# Substitutions in an antibody Fv against a Bacteroidales DUF4248 protein

The target was a DUF4248 domain-containing protein from a Bacteroidales bacterium.

Target sequence: MVKKGKLLPSALNLSYVWLLFLKKSMEKKFETRTFGFGELAQLYFPHVTKSSASRMFGIWINSSSELTKKLTKLDWKKRQRYFTPKQVKTLIGHFDPPY

Starting Fv, with the heavy chain (HC) and light chain (LC) each numbered sequentially: VH: QVQLQQSDAELVKPGASVKISCKASGYMFLFYNMHWAKQKPEQGLEWIGYIDPIFGIIKYNEKFKGKATLTADKSSSTAYMQLNSLTSEDSAVYFCKRGIYYHWGQGTTLTVSS VL: DIQMTQSPASLSVSVGETVTITCRASENILYLLAWYQQKQGKSPQLLVYADDILADGVPSRFSGSGSGTQYSLKINSLQSEDFGSYYCQHGFSAPFTFGGGTRLEIK

A model of the two together, with the target as the first chain:
């Protein structure tokens, strides 16, 4: 099972400007707001396609009955395409923030 | 059911090293960071650091750099914290924990005798 | 490093009273705060995380609230089993520091 921070071979060569932007973005504190499923998945699995990240994140979430129980109390549906702010707070509390 | 079983209490001499283990069960070990915390009697809790068990990516509280070394063994689902150059200030209960907030081990008491 | 200032350091109250414990962060932690209860000789037990989400099995008389830099744990209708030590911890950025603790004693 692919894990948070596990890297597929990445050919991304970032320019100096993009490296500064990414460093600045990674130094910013995580925000708790509404996220799209794929949007949040890509923060946790940044080195794969959004489709692959979504699949991996879905597997990750559903492998934990502890987590799915907590999310269900917050009206989460198994195939939901977004997370409410409270559901996001639950996820980052469960997995740690994605940086 | 998530369980974190820590190694037994240690009594050691100043200057020695100790390695505390934390065996995880009941969850996918590789999916979660393993964190460590220190608690001295009548004092608060201090966050030591975490390890990502797949890649060995480690983050330390600056206070514990050089003091603590975090490792993980994927095959046994066990995380380790080695404490070096022990002094009486290192006498404390040490906890492993899955993630920032959740599931704490039972604690390992370390006593550094003078 | 984000410093967590917890108050009060100790509190003596009667069963049935309402108690509020506060933590102030030195910078905005965007609701990423947890509260723990610790009984003597035991590991800390999570009460609340992400500011206001109750952990499984925690009585509804416990509630968290706050925003920005200031957060509170409220215990309504205090019960005898609620005595012990309470700690906050932020989850915003490493190091994930704890508050200094509050010892809650039953009068």

All structures and effects on binding came from computer modelling, and none was measured.

## Trial 1: LC p.Tyr31Phe

LC Tyr31, in CDR-L1, only grazed target Lys89. With its hydroxyl removed, predicted affinity rose sharply, and the variant became the reference.

LC Phe31 packed against target Phe30 and Lys89, while neighbouring LC Asn28 and Leu30 reached target Met26 and Ser25. A plain ring probably suited the aromatic side chain and lysine methylenes here because it had no hydroxyl to desolvate.

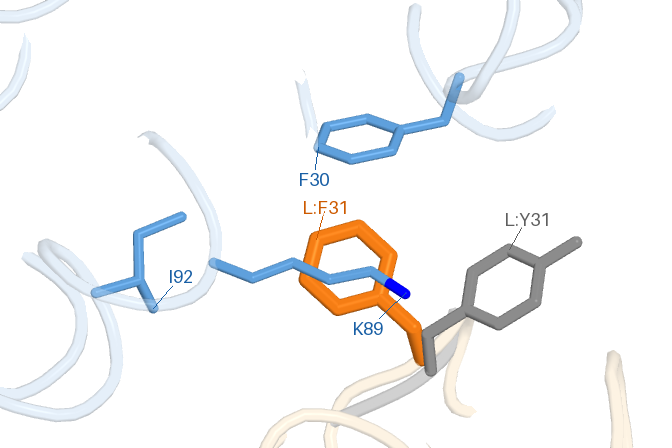
LC p.Tyr31Phe beside target Phe30, Lys89 and Ile92, with the old binder laid onto the new pose (old side chain gray, new orange, target blue). Each close-up shows one of several predicted models, with close polar atoms joined by dashes; a bond that most other predictions lack is treated as absent in the text.

## Trial 2: HC p.Tyr50Phe, p.Ile100Tyr and p.Tyr102Asp

HC Tyr50, in CDR-H2, rested on target Tyr99. In CDR-H3, HC Ile100 touched target Asp96 and Tyr99 and made a backbone hydrogen bond to Asp96, while HC Tyr102 lay against target Lys70. Predicted binding was essentially unchanged, so the reference stayed.

HC Phe50 still met target Tyr99, HC Tyr100 kept only the backbone bond, and HC Asp102 put a negative charge near target Glu66. A new hydrogen bond from HC Lys59 to the backbone of target Tyr99 may have offset these apparent costs.

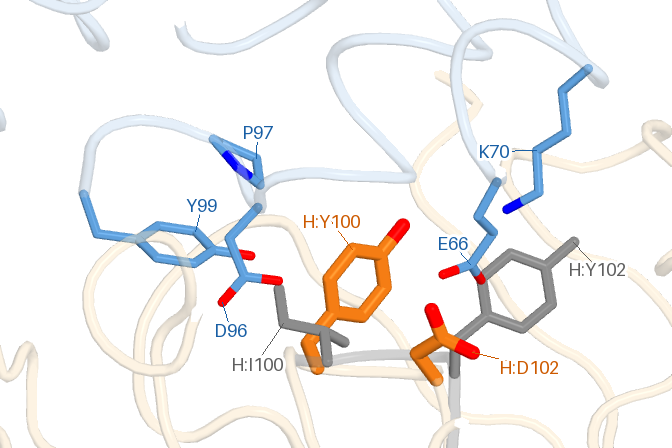
HC p.Ile100Tyr and p.Tyr102Asp with target Glu66, Lys70, Asp96, Pro97 and Tyr99.

## Trial 3: HC p.Asn33Val, p.Ile100Leu and p.Tyr102Phe

HC Asn33, in CDR-H1, sat loosely near target Lys4, Lys6, Asp96 and Tyr99. It was replaced along with the same two CDR-H3 residues, which packed against target Asp96, Tyr99 and Lys70. Predicted affinity fell.

HC Val33 made only glancing contacts, and HC Leu100 kept the backbone bond without isoleucine's packing. HC Phe102 added target Gly93 and His94, but HC Ile54 and Phe55 lost target Lys3 and Lys6. Lost packing may have outweighed the gains, though trial 2 tolerated similar losses.

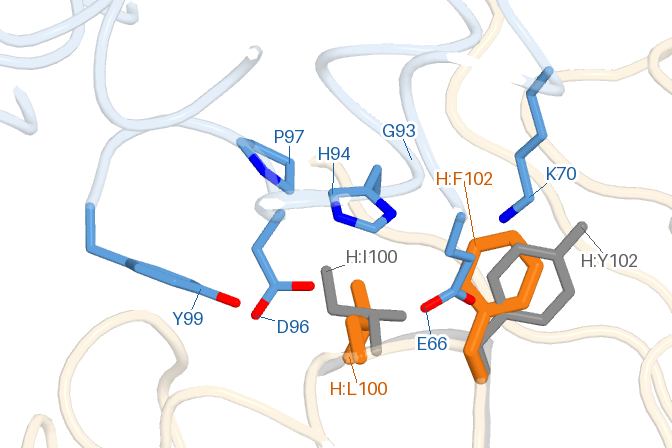
HC p.Tyr102Phe and p.Ile100Leu near target Lys70, Gly93, His94, Asp96 and Tyr99.

## Trial 4: HC p.Phe31His

HC Phe31, in CDR-H1, packed against target Met1 and Trp60. Predicted binding was weaker with histidine.

HC His31 stayed on target Trp60 and hydrogen bonded to Ser63, but no longer packed against Met1. The LC contacts with target Ser25 and Met26 also disappeared. The new polar bond apparently did not repay the lost packing in this background.

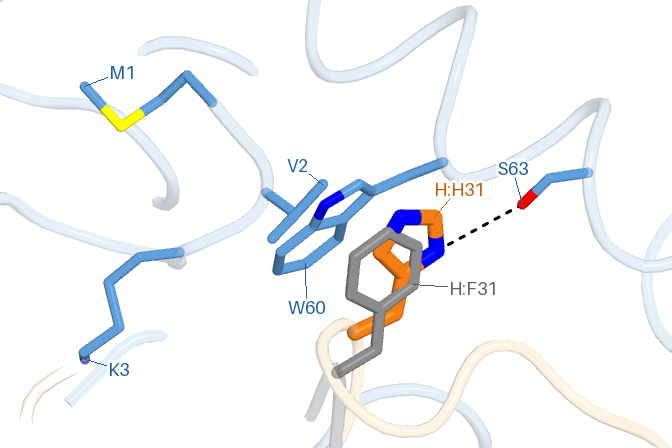
HC p.Phe31His with target Met1, Val2, Lys3, Trp60 and Ser63.

## Trial 5: HC p.Leu30Glu, p.His35Asp and p.Ile54Gln

In CDR-H1, HC Leu30 brushed target Lys3 and HC His35 hydrogen bonded to target Asp96. HC Ile54, in CDR-H2, packed against the same lysine. The predicted effect was strongly negative.

The complex could not be modelled reliably, leaving no new contacts to interpret. Turning a partner of target Asp96 into another carboxylate was a plausible cause, but two hydrophobic side chains were lost at the same time.

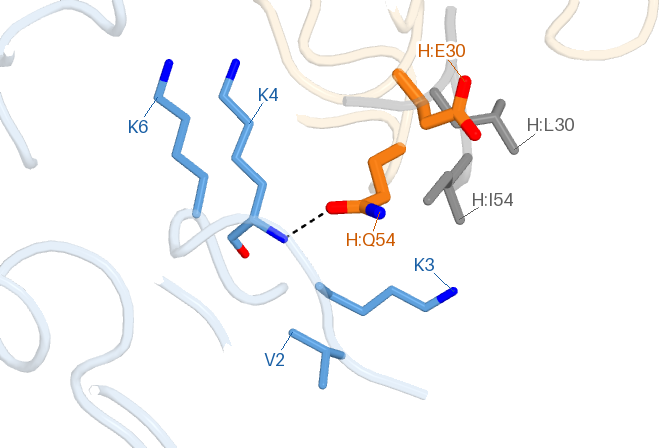
HC p.Ile54Gln and p.Leu30Glu with target Val2, Lys3, Lys4 and Lys6.

## Trial 6: HC p.Phe31His and p.Asn33Arg, LC p.Phe92Tyr

HC Phe31 lay on target Met1 and Trp60, HC Asn33 made only marginal contacts, and LC Phe92, in CDR-L3, touched target Leu22 and Met26. Predicted affinity increased, and all three substitutions entered the reference.

HC Arg33 formed a salt bridge with target Asp96 and a hydrogen bond to the backbone of Pro97. HC His31 kept target Trp60, LC Tyr92 merely skimmed target Leu19, and HC Phe55 traded target Lys6 for Phe45. Arginine's reach and charge made it the likeliest contributor, especially as the histidine alone had been unfavourable, but this trial did not isolate it.

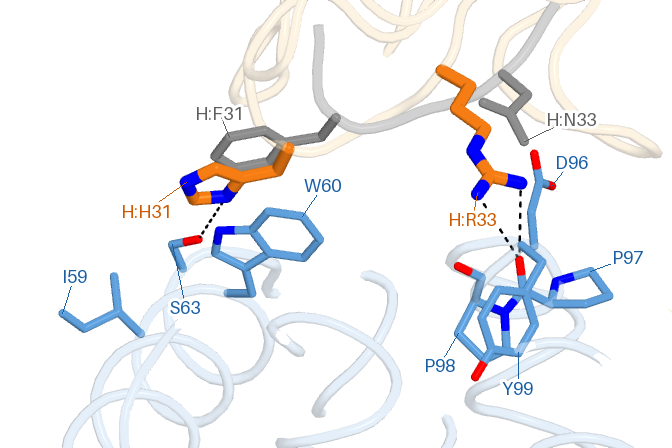
HC p.Asn33Arg and p.Phe31His near target Trp60, Ser63, Asp96, Pro97 and Tyr99.

## Trial 7: HC p.Ile100Phe

In the new reference, HC Ile100 fitted against target Asp96 and Pro97. Phenylalanine reduced predicted binding.

The backbone bond to target Asp96 survived but the side-chain packing did not, just as with tyrosine and leucine. This suggested that branching close to the backbone mattered more here than hydrophobic bulk.

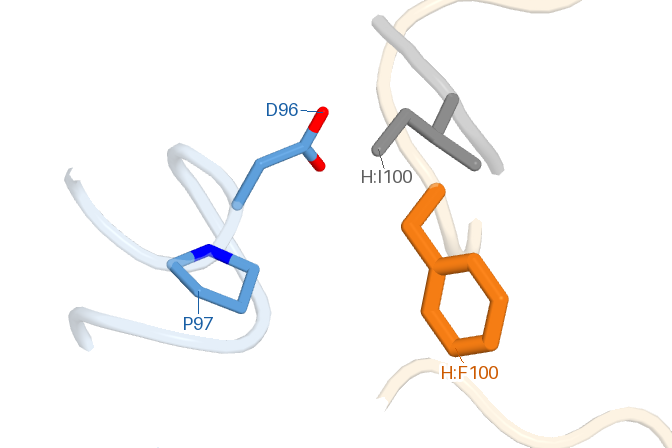
HC p.Ile100Phe beside target Asp96 and Pro97.

## Trial 8: HC p.Arg33Leu, p.Ile54Thr and p.His103Asn

HC Arg33 held target Asp96 and Pro97, HC Ile54 now touched target Trp60, and HC His103, in CDR-H3, hydrogen bonded to target Glu66. Predicted affinity fell steeply.

HC Leu33 still touched target Asp96 but could make neither of arginine's polar bonds. The smaller HC Thr54 and Asn103 found no stable partners. Three separate sites lost interactions, and each may have contributed.

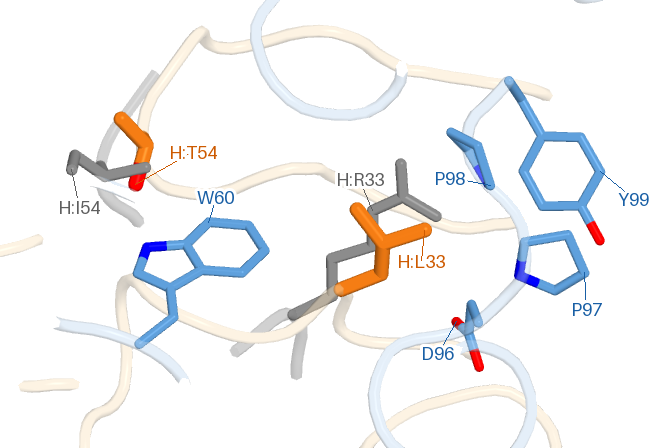
HC p.Arg33Leu and p.Ile54Thr with target Trp60 and Asp96 through Tyr99.

## Trial 9: HC p.His31Ile, p.Tyr32Phe and p.Arg33Pro

HC Tyr32 hydrogen bonded to target His94 and packed against His94 and Phe95. On either side, HC His31 met target Trp60 and HC Arg33 paired with target Asp96. Replacing all three made predicted binding much weaker.

No dependable pose emerged. Proline could not have kept the salt bridge and may have distorted CDR-H1, while phenylalanine lacked tyrosine's hydrogen-bonding hydroxyl.

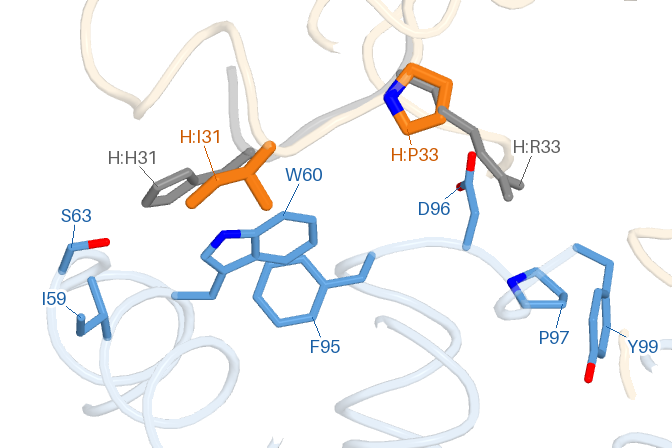
HC p.His31Ile and p.Arg33Pro laid onto the earlier design's pose, near target Trp60, Phe95, Asp96 and Pro97.

## Trial 10: HC p.His31Phe, p.Tyr32His and p.Ile57Val

HC His31 and Tyr32 covered target Trp60, His94 and Phe95, whereas HC Ile57, in CDR-H2, had no consistent target contact. The predicted effect was negative.

HC Phe31 and His32 kept the same packing partners, with the histidine bonding to the backbone of target His94. HC Val57 remained unengaged. Such similar contacts did not clearly explain the decrease.

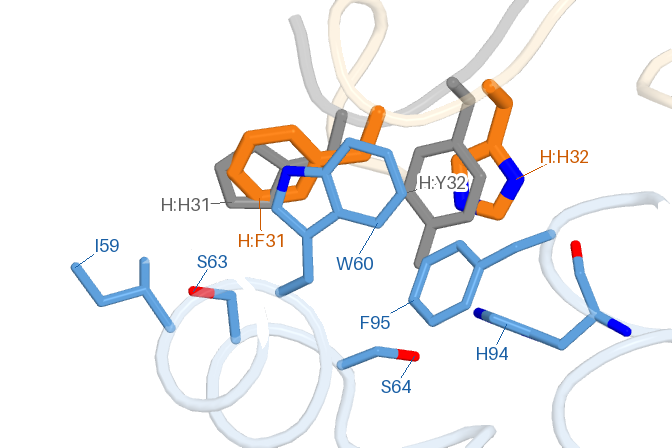
HC p.His31Phe and p.Tyr32His near target Trp60, Ser63, His94 and Phe95.

## Trial 11: LC p.Leu30Trp

LC Leu30, in CDR-L1, leaned on target Leu22. With tryptophan there, predicted affinity decreased greatly.

The binding pose shifted, and LC Trp30 packed against target Glu31 with a backbone hydrogen bond to Thr32. Other LC contacts formed, but HC Phe55 left target Phe45. The bulky indole probably could be accommodated only in a poorer overall arrangement.

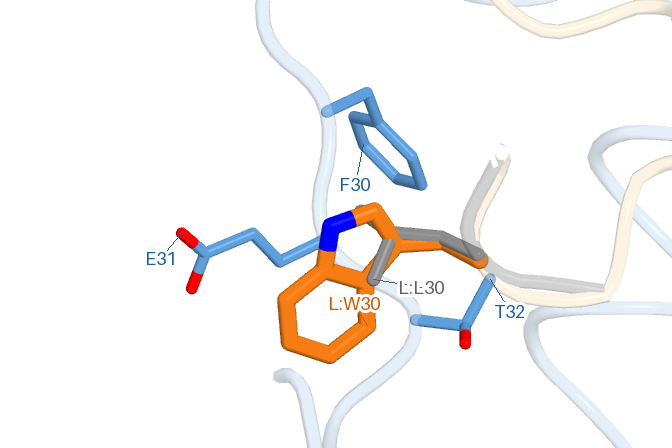
LC p.Leu30Trp with target Phe30, Glu31 and Thr32, the old binder laid onto the new pose.

## Trial 12: LC p.Gly91Arg

LC Gly91, in CDR-L3, lay just within reach of target Pro97. Predicted binding was reduced by the substitution.

LC Arg91 did form a salt bridge with target Asp96, but HC Ile100 lost its packing against target Pro97. Since HC Arg33 already paired with that aspartate, a second arginine may have added more crowding than attraction.

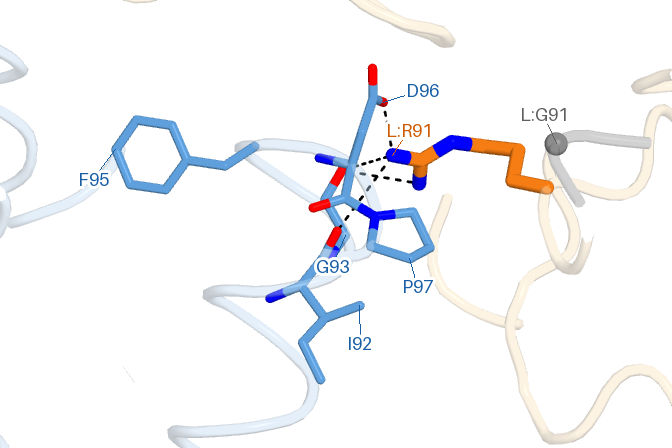
LC p.Gly91Arg among target Ile92, Gly93, Phe95, Asp96 and Pro97.

## Trial 13: HC p.Arg98Asn

HC Arg98, in CDR-H3, formed a salt bridge with target Glu66. Its replacement brought a large fall in predicted affinity.

Short, neutral HC Asn98 made no lasting contact, and HC Ile100 slipped off target Pro97. Gains elsewhere, including a hydrogen bond from HC Tyr102 to target His94, did not compensate. The charge pair therefore looked like a main anchor.

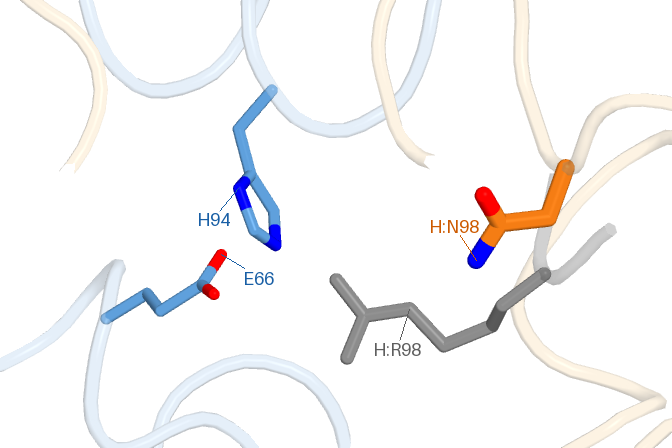
HC p.Arg98Asn with target Glu66 and His94.

## Trial 14: HC p.Arg33Asn

This reversion changed only HC Arg33, the partner of target Asp96 and Pro97, leaving the other trial 6 substitutions in place. Predicted binding was far weaker.

HC Asn33 hydrogen bonded to target Lys6 and Asp96, but the salt bridge was gone, as was packing by HC Phe55 and Ile100 on target Phe45 and Pro97. This isolated the arginine's importance and suggested that it also helped seat the adjacent loops.

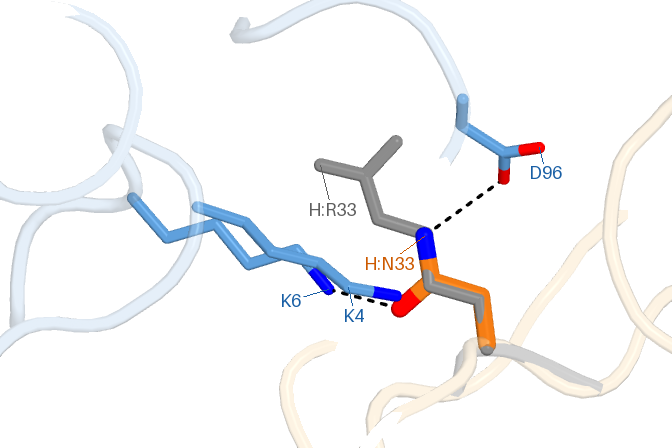
HC p.Arg33Asn with target Lys4, Lys6 and Asp96, the old binder laid onto the new pose.

## Trial 15: HC p.Ile54Phe

HC Ile54 packed against target Trp60 alone. Phenylalanine improved predicted binding and was carried into the reference.

HC Phe54 kept target Trp60 and extended to Phe45 and Met56. The broader ring probably covered this aromatic and methionine patch more fully. In contrast to HC position 100, extra size here added partners without sacrificing the old one.

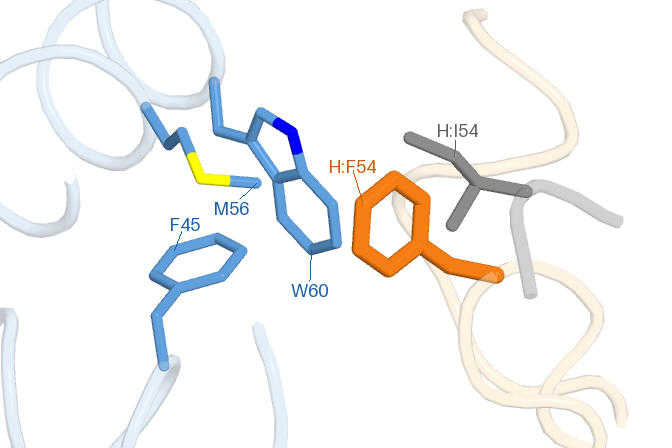
HC p.Ile54Phe beside target Phe45, Met56 and Trp60.

## Trial 16: HC p.Ile100Val and p.Tyr101Phe, LC p.Ile53Met

HC Ile100 touched target Asp96 and Pro97, and its neighbour HC Tyr101 lay over target Gly93. LC Ile53, in CDR-L2, rested against target Lys89. Predicted affinity held roughly level, and the substitutions were not kept.

HC Val100 retained the backbone bond and packing at target Asp96, consistent with a preference for beta branching, though it lost Pro97. HC Phe101 stayed on target Gly93, and LC Met53 made only light contacts. Added packing by HC Tyr102 on target Gly93 and His94 may have balanced the losses.

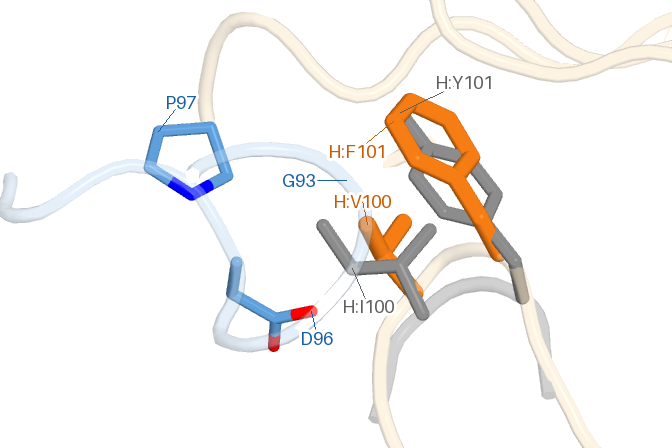
HC p.Ile100Val and p.Tyr101Phe with target Gly93, Asp96 and Pro97.

## Trial 17: HC p.Tyr101Phe

HC Tyr101, over target Gly93, was next changed alone. The predicted effect was about neutral, and the reference kept tyrosine.

HC Phe101 covered the same glycine, so the ring apparently supplied the contact and the hydroxyl mattered little. The same chemical change had a large effect at LC position 31, where the surroundings differed.

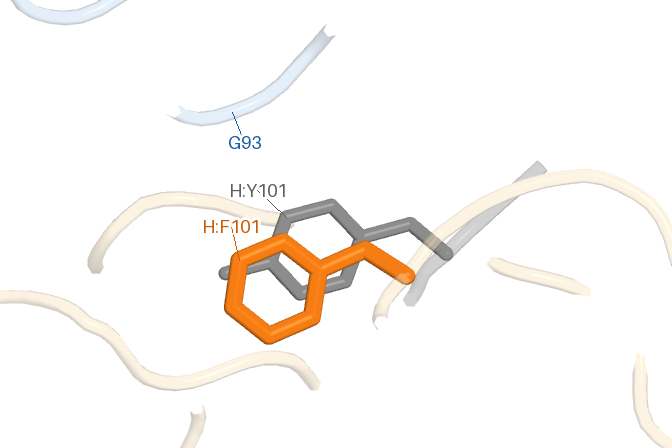
HC p.Tyr101Phe beside target Gly93.

## Trial 18: LC p.Asn28Ser

LC Asn28, in CDR-L1, by now scarcely reached target Glu27. Serine left predicted binding practically unchanged and was not adopted.

LC Ser28 had no persistent partner, as might be expected of a peripheral position with little to lose. A hydrogen bond between HC His31 and target Ser63 also vanished without evident cost.

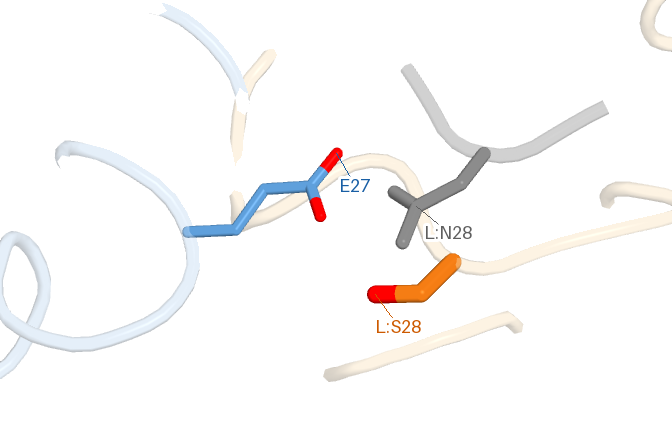
LC p.Asn28Ser near target Glu27.

## The final design

The best design was the reference from trial 15, carrying HC p.Phe31His, p.Asn33Arg and p.Ile54Phe with LC p.Tyr31Phe and p.Phe92Tyr. Its predicted binding was far stronger than that of the starting Fv, and its interface was modelled with confidence.

Final sequence: VH: QVQLQQSDAELVKPGASVKISCKASGYMFLHYRMHWAKQKPEQGLEWIGYIDPFFGIIKYNEKFKGKATLTADKSSSTAYMQLNSLTSEDSAVYFCKRGIYYHWGQGTTLTVSS VL: DIQMTQSPASLSVSVGETVTITCRASENILFLLAWYQQKQGKSPQLLVYADDILADGVPSRFSGSGSGTQYSLKINSLQSEDFGSYYCQHGYSAPFTFGGGTRLEIK

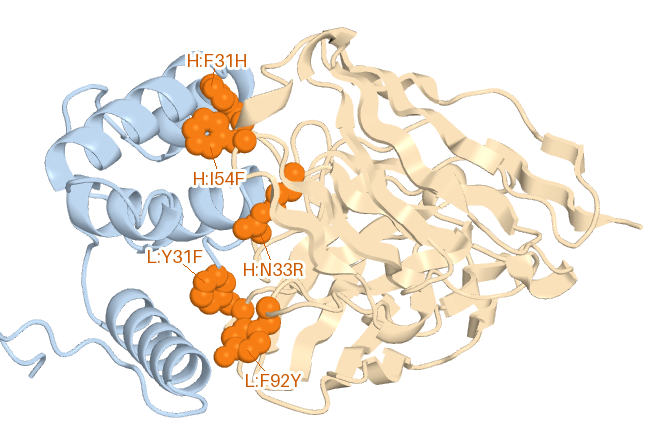
The whole final complex, with the target pale blue, the binder pale orange and side chains that differ from the start as orange spheres.

## What the predictions favoured for this target

The predictions favoured an arginine for each of two target carboxylates: HC Arg33 for Asp96 and HC Arg98 for Glu66. HC His35 and His103 added hydrogen bonds to those same acids, although neither was tested alone.

Phenylalanine suited two nonpolar patches, with HC Phe54 on target Phe45, Met56 and Trp60, and LC Phe31 on target Phe30 and Lys89. HC Tyr32 supplied a further ring against target His94 and Phe95. HC position 100 appeared to prefer a compact, beta-branched side chain, while HC position 101 accepted either tyrosine or phenylalanine.

The predictions argued against removing either arginine, or adding bulk as LC Trp30, LC Arg91 or HC Phe100. Combinations placing aspartate at HC position 35, proline at 33 or a polar residue at 54 also fared badly, though the individual causes stayed unresolved. A new salt bridge or hydrogen bond was not enough to raise predicted affinity, and had to be weighed against the packing lost around it.